Designing a minibinder for phosphoenolpyruvate carboxylase

The target is phosphoenolpyruvate carboxylase from Gammaproteobacteria, possibly a single domain of it: QDNCQQNLPLHIAPVRFASWMGGDRDGNPNVTHQITQEVLWLSRWQAADLYLRDIENLRWELSIQSCSEEMVQAIGSPHPEPYREYLRATRERLKATRHWLAQRLQGLEADDSNVIKSKDELLQPLLLCYRSLIDSNLPEIANGQLLDFFYRVNCFGIVLL

The starting design is an 83-residue minibinder: NEENELKIKVLLEILEEFIEENKEAIEQFLEVLKRYKEFKKNGDGDNKEIDREYKRALKILKDFITYIAKVIIAIIILIIKIL

The predicted pose of the binder on its target:
């Protein structure tokens, strides 16, 4: 897995778009913690919303039949549009993540069983697609929107508390 | 009402911290972009590949700025709702 990241053309360490949440604040801790949590959920909702558009655009563009054996095994069978099929699960998890955040912002409890809880859970499906496209001798497609999305995820991150 | 004043104060502090933290990140990314230009000027490596890398880095920076703007707007909307 690390070899795939080392083969990517951008040699710059990703700029971390780091969490700015932390430290003590003056005032009533019930209020300060509540506001901090709301802003954290808002920022994560915005990231999930952007990623959801990205994954839909990517699924739309990847109408390619050629794929690796690794991709076939990940889907469980050959498929006429393996990338669209494989990324369906990731899209549904992004939808669940955005929904969970929206529910929490409204003060509602929500089931988090399908929520994406780390950026690696987004990066790993994208890396599998990347390897499959390279194995299929389609580097121009691998290094297009897929690589763009990979770097956005690597820079933005999605972290649930 | 004292509670609402505290909420606005905290939101303004968070907004300021968010801008400052991400300003530093943007400056670091701009320095990386400057180094790509220097690589191209000095003839290091394949110019076509360097141009592609530069364009990708610019797109990532644009997308990051878009994200920052959306978060800032969301925080401002929270402030307006309290007012």
């Amino acid at each position: 897995q690390d070899n795939c990241q080392q083969n990517l053309p951008l040699h710059i360490a990703p700029v971390r778009f780091a969490s700015w949440m932390g430290g003590d604040r003056d005032g009533n801790p019930n209020v300060t913690h509540q506001i901090t949590q709301e802003v954290l959920w808002l920022s994560r909702w915005q990231a999930a919303d952007l990623y959801l558009r990205d994954i839909e655009n990517l699924r739309w563009e990847l109408s390619i039949q050629s794929c690796s054996e690794e991709m076939v095994q990940a889907i469980g069978s050959p498929h006429p549009e393996p990338y669209r099929e494989y990324l369906r699960a990731t899209r549904e998890r992004l939808k669940a993540t955005r929904h969970w955040l929206a529910q929490r912002l409204q003060g509602l409890e929500a089931d988090d069983s399908n929520v994406i809880k780390s950026k690696d859970e987004l990066l790993q499906p994208l890396l599998l697609c990347y390897r499959s496209l390279i194995d299929s001798n389609l580097p121009e497609i691998a290094n297009g929107q897929l690589l763009d999305f990979f770097y956005r995820v690597n820079c933005f991150g999605i972290v649930l508390l | 009402n004292e509670e609402n004043e505290l909420k606005i104060k905290v939101l303004l502090e968070i907004l300021e911290e968010f801008i400052e933290e991400n300003k530093e990140a943007i400056e670091q990314f701009l320095e990386v972009l400057k180094r790509y230009k220097e690589f191209k000027k000095n003839g290091d490596g394949d110019n076509k590949e360097i141009d592609r890398e530069y364009k990708r880095a610019l797109k990532i920076l644009k997308d990051f700025i878009t994200y920052i703007a959306k978060v800032i707007i969301a925080i401002i909307i929270l402030i307006i709702k309290i007012l």

The site is largely helical. Binder helix 1 runs along target V31, I35 and W20 and the loops holding I12 and R25. Binder helix 2 faces the target from V39 to R53 and from N143 to F156. All structures and binding outcomes here are computed estimates, and none has been measured. Each mutant is built from and compared with the baseline, the best design so far.

1. Problem: Binder F29, in helix 1, rests against target V15. Y67, in helix 2, hydrogen-bonds to the backbone of target S43 and lies against Q46, A47 and L50. What does F29->V/Y67->M do? Solution: The mutant is predicted to bind far worse. V29 has no stable partner, and M67 keeps much of the packing but loses the hydrogen bond. Either loss could be responsible.

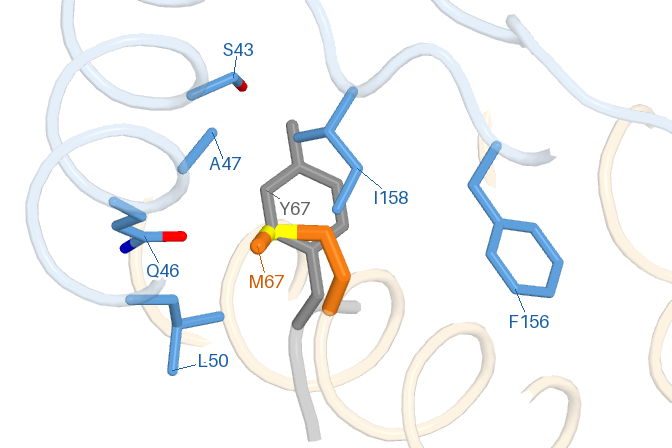
Y67->M near target S43, Q46, A47 and L50, with the old side chain gray, the new one orange and target residues blue. Throughout, dashed lines are the polar contacts of just the one model drawn; the text follows the consensus of the predictions, so the two can differ.

2. Problem: Binder F64, in helix 2, touches target F17 and F156, while Y67 bonds to target S43. How does F64->L/Y67->W fare? Solution: Predicted binding is worse. W67 preserves tyrosine's contacts, hydrogen bond included, and L64 reaches only F156. The bulkier ring or the leucine may fit less well.

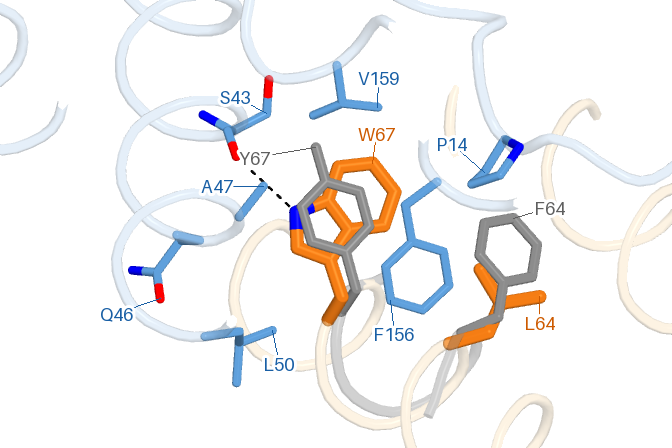
Y67->W and F64->L beside target S43, Q46, L50 and F156.

3. Problem: In binder helix 2, I60 lies against target Y151, and K70 touches target Q46 near the similarly charged R53. What follows from I60->V/K70->D? Solution: This pair is predicted to bind worse. V60 trades Y151 for target R152 and F156, and D70 only grazes Q46. Lost packing may outweigh any relief from charge repulsion.

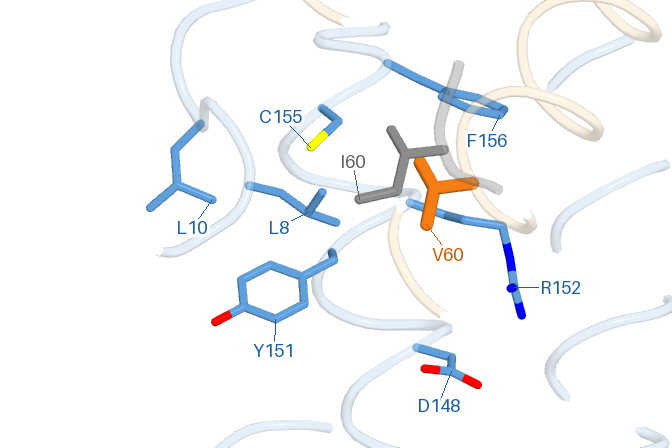
I60->V among target Y151, R152 and F156.

4. Problem: Binder K9, in helix 1, just brushes target D26, and F64 meets target F17 and F156. What about K9->M/F64->L? Solution: Again the prediction is for worse binding. M9 finds no lasting contact, and L64 loses F17. Leucine at 64 now appears in two weaker mutants, which makes it suspect, though it is never tested alone.

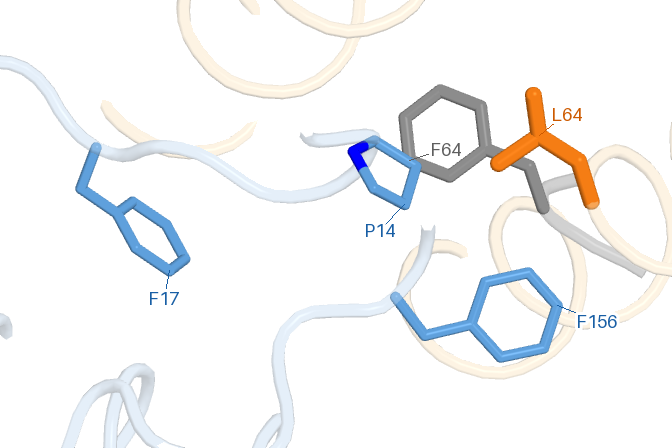
F64->L with target P14, F17 and F156.

5. Problem: Binder E17, in helix 1, forms a salt bridge with target R25, and L78, in helix 2, leans on target L42. What is the effect of E17->Q/L78->V? Solution: The design is expected to bind worse. Q17 touches target W20 and hydrogen-bonds to R25 but offers no countercharge, while the shorter V78 hardly reaches L42. Both changes plausibly cost something.

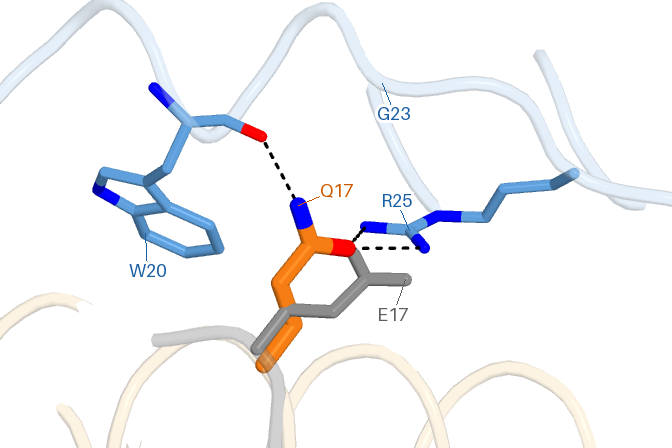
E17->Q next to target W20 and R25.

6. Problem: In binder helix 1, E3 touches target V31 and V32 skims target I12. How does E3->F/V32->I compare? Solution: It is predicted to bind worse. I32 gains target L10, but F3 leaves V31 and only brushes target N28. The salt bridge from binder E13 to target R25 also disappears, so the cost may be partly indirect.

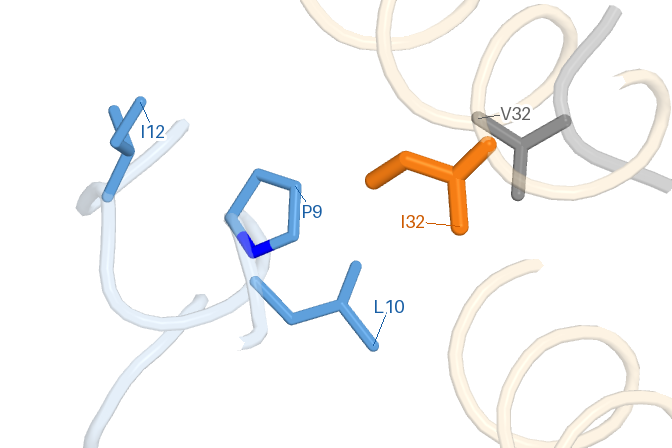
V32->I near target P9, L10 and I12.

7. Problem: Binder Y36, in helix 1, contacts target I12. R56, in helix 2, pairs with target D148, hydrogen-bonds to the N143 backbone and lies along L147 and Y151. What happens with Y36->W/R56->N? Solution: Binding is predicted to be far worse. The binder cannot be placed reliably, so its new contacts are unknown. Asparagine lacks arginine's reach and charge, a plausible cause, but tryptophan's bulk could also matter.

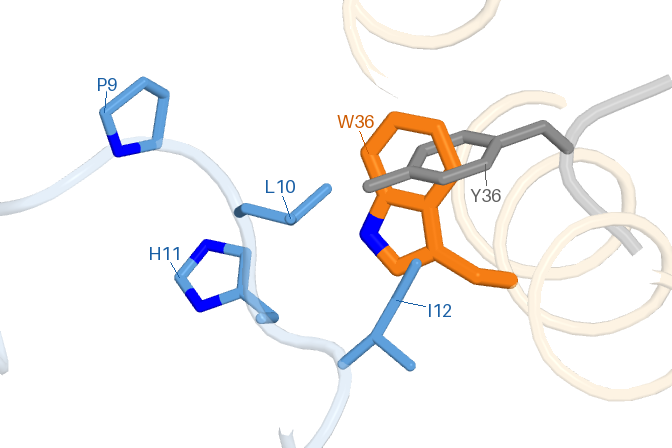
Y36->W near target L10, H11 and I12, with the mutant laid onto the baseline's pose.

8. Problem: Binder F64 sits against target F17 and F156, while T66, also in helix 2, has no regular partner. What does F64->A/T66->E bring? Solution: The mutant is predicted to bind better and becomes the baseline. E66 forms a salt bridge with target R53, a likely contributor, and A64 still touches F156. Alanine gives up F17 just as leucine does, so that loss alone does not explain mutants 2 and 4.

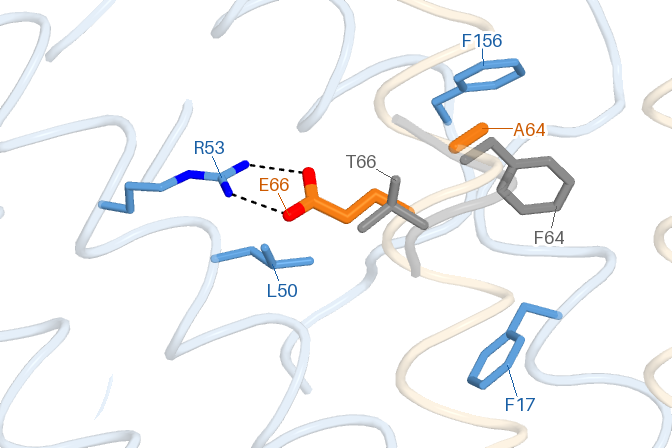
F64->A and T66->E with target F17, L50, R53 and F156.

9. Problem: Binder E13, in helix 1, pairs with target R25, and E66 with target R53. What comes of E13->Q/E66->D? Solution: Worse binding is predicted, and neither salt bridge survives. Q13 is neutral and only skims R25. D66 keeps its charge but merely grazes target L50, probably being too short to reach R53.

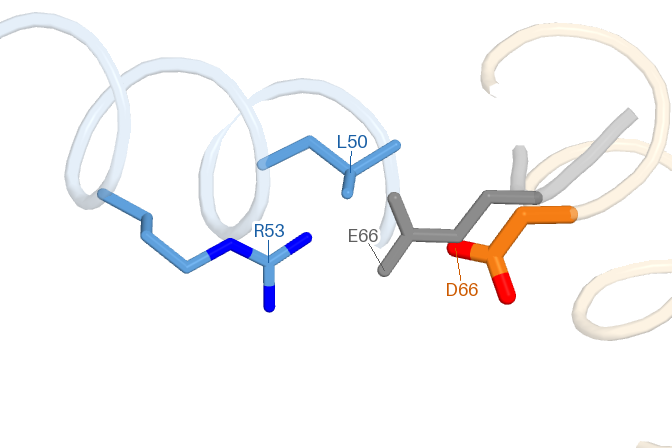
E66->D beside target L50 and R53.

10. Problem: Binder F29 now lightly touches target I12, and D63, in helix 2, makes a salt bridge with target R152. How does F29->L/D63->A fare? Solution: It is predicted to bind better, and both replacements join the baseline. L29 still just brushes I12. A63 gives up the salt bridge and nestles against R152 and target F156. A small nonpolar group may suit this aromatic neighborhood better than a charge, though its effect is not isolated.

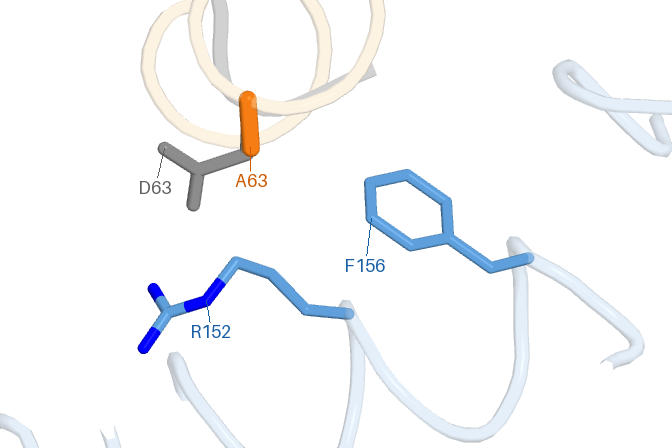
D63->A against target R152 and F156.

11. Problem: In binder helix 1, A25 touches target P14, while Q28 contacts target I12 and hydrogen-bonds to R16. What does A25->W/Q28->V do? Solution: The prediction is that it binds worse. W25 meets target V15 instead, and V28 loses hold of the loop. Valine's side chain cannot hydrogen-bond, which may explain part of the decline.

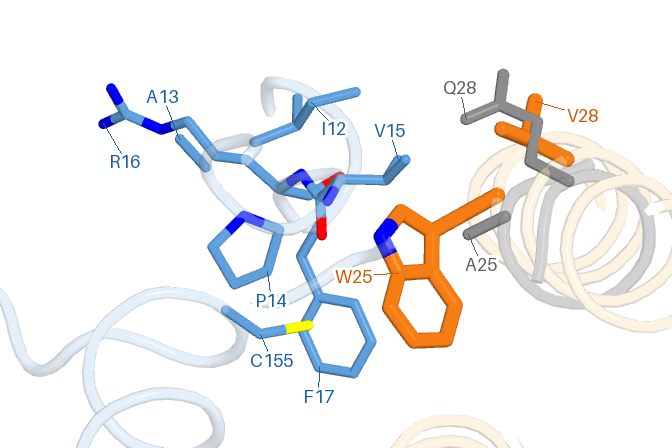
A25->W and Q28->V along target I12, P14, V15 and R16.

12. Problem: Binder L11, in helix 1, rests on target I35, and K59, in helix 2, now pairs with target D148. What is the result of L11->V/K59->R? Solution: Predicted binding is better, and this becomes the baseline. Both residues keep their partners, and binder L78 gains target I35. Arginine's broad charged tip may suit D148, but the contacts do not clearly explain the gain.

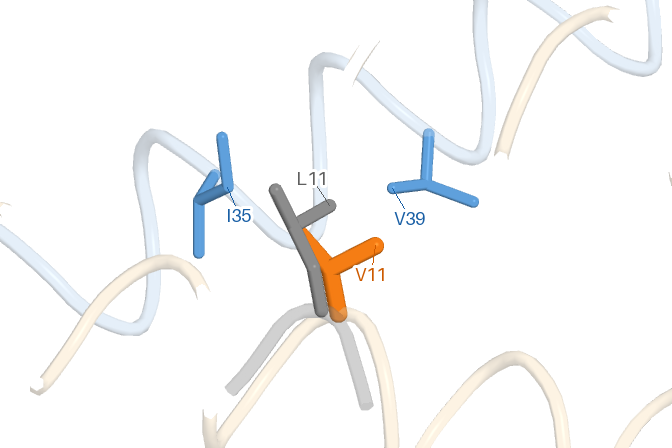
L11->V near target I35 and V39.

13. Problem: Binder E13 pairs with target R25, and R56 engages target N143, L147, D148 and Y151. What about E13->R/R56->L? Solution: This mutant is predicted to bind worse. R13 has no settled contact and may be repelled by R25. L56 touches target N7, D148 and Y151 but forms neither the salt bridge nor the backbone hydrogen bond. With mutants 7 and 9, this suggests that the original charges matter.

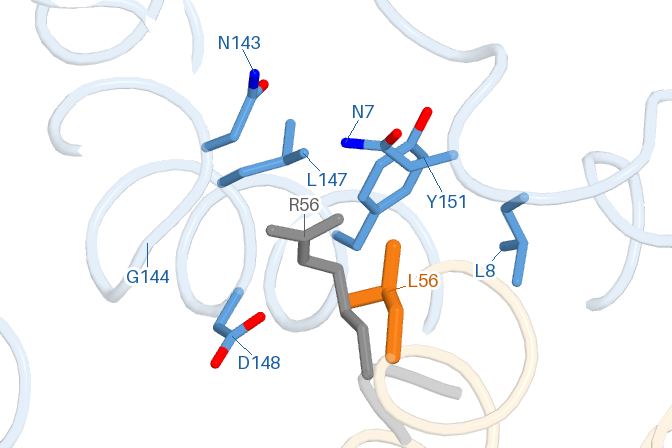
R56->L among target N7, N143, L147, D148 and Y151.

14. Problem: Binder L6, in helix 1, fits against target G27, N28, V31 and T32. E66 touches target L50 and pairs with R53. How does L6->M/E66->Q compare? Solution: It is expected to bind worse. The binder moves on the target, M6 retains only V31, and Q66 loses its partners. With mutant 9, this suggests that position 66 needs both length and charge, though methionine may also fit poorly.

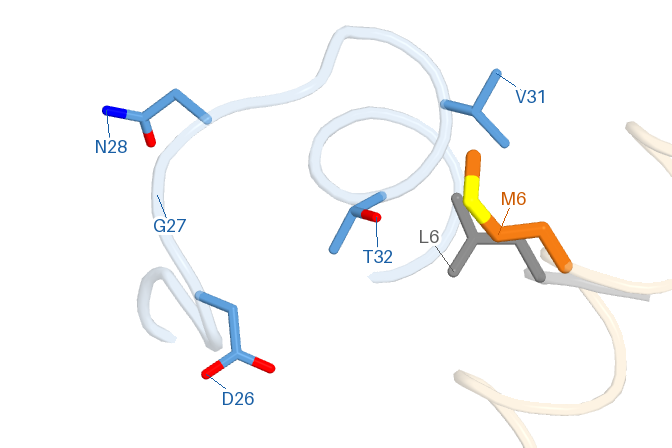
L6->M beside target G27, N28, V31 and T32.

15. Problem: Binder L29 now lies against target I12, and E53, in helix 2, touches target N7. What follows from L29->F/E53->D? Solution: The mutant is predicted to bind about as well, and the baseline stays. Neither new residue holds a contact, so these edge interactions probably contribute little. This also hints that D63->A matters more than F29->L in mutant 10.

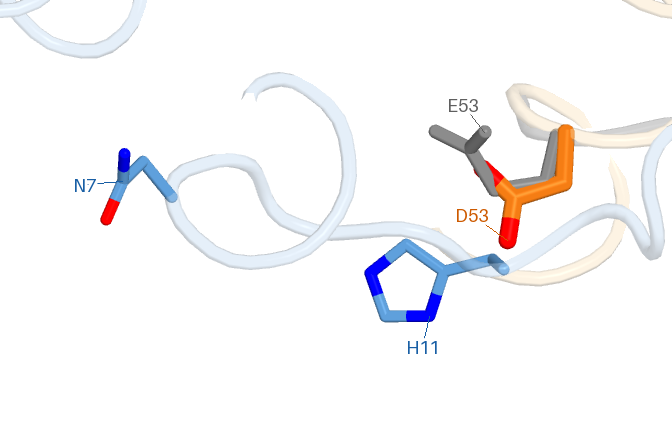
E53->D near target N7 and H11.

The best design is mutant 12, which carries L11->V/F29->L/K59->R/D63->A/F64->A/T66->E. It is predicted to bind far better than the start, with a confidently modelled interface: NEENELKIKVVLEILEEFIEENKEAIEQLLEVLKRYKEFKKNGDGDNKEIDREYKRALRILKAAIEYIAKVIIAIIILIIKIL

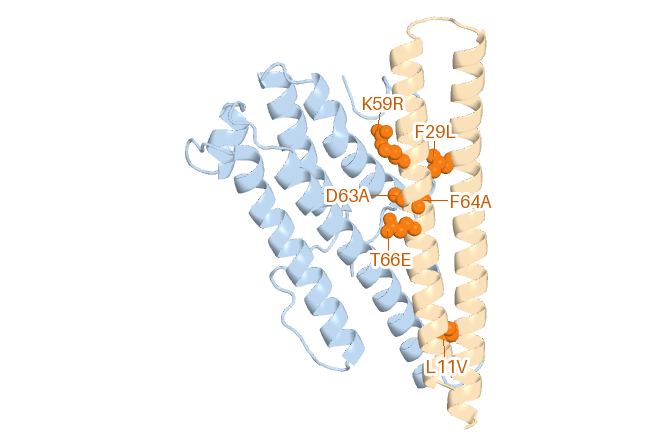
The final complex, with the target pale blue, the binder pale orange and side chains that differ from the start as orange spheres.

What does this target want from a binder? Since replacements come in pairs, each preference is an inference. The predictions favor long, complementary charged side chains: binder E13 and E17 at target R25, binder E66 at target R53, and binder R56 and R59 at target D148. They favor Y67 bonded to the backbone of target S43, and alanines at binder 63 and 64 against target F156.

Nonpolar packing completes the modelled interface: binder L6 at target V31 and T32, binder V10 and V11 at target I35, binder I14 and F18 at target F17 and W20, binder I60 at target Y151, and binder L78 at target L42. Of these, positions 10, 14 and 18 are never varied.

The predictions argue against neutralizing or reversing the favored charges, shortening binder E66, I60 or L78, placing leucine at 64, or adding tryptophan at 25, 36 or 67. Not every salt bridge needs keeping, however: the best design does without the one to target R152.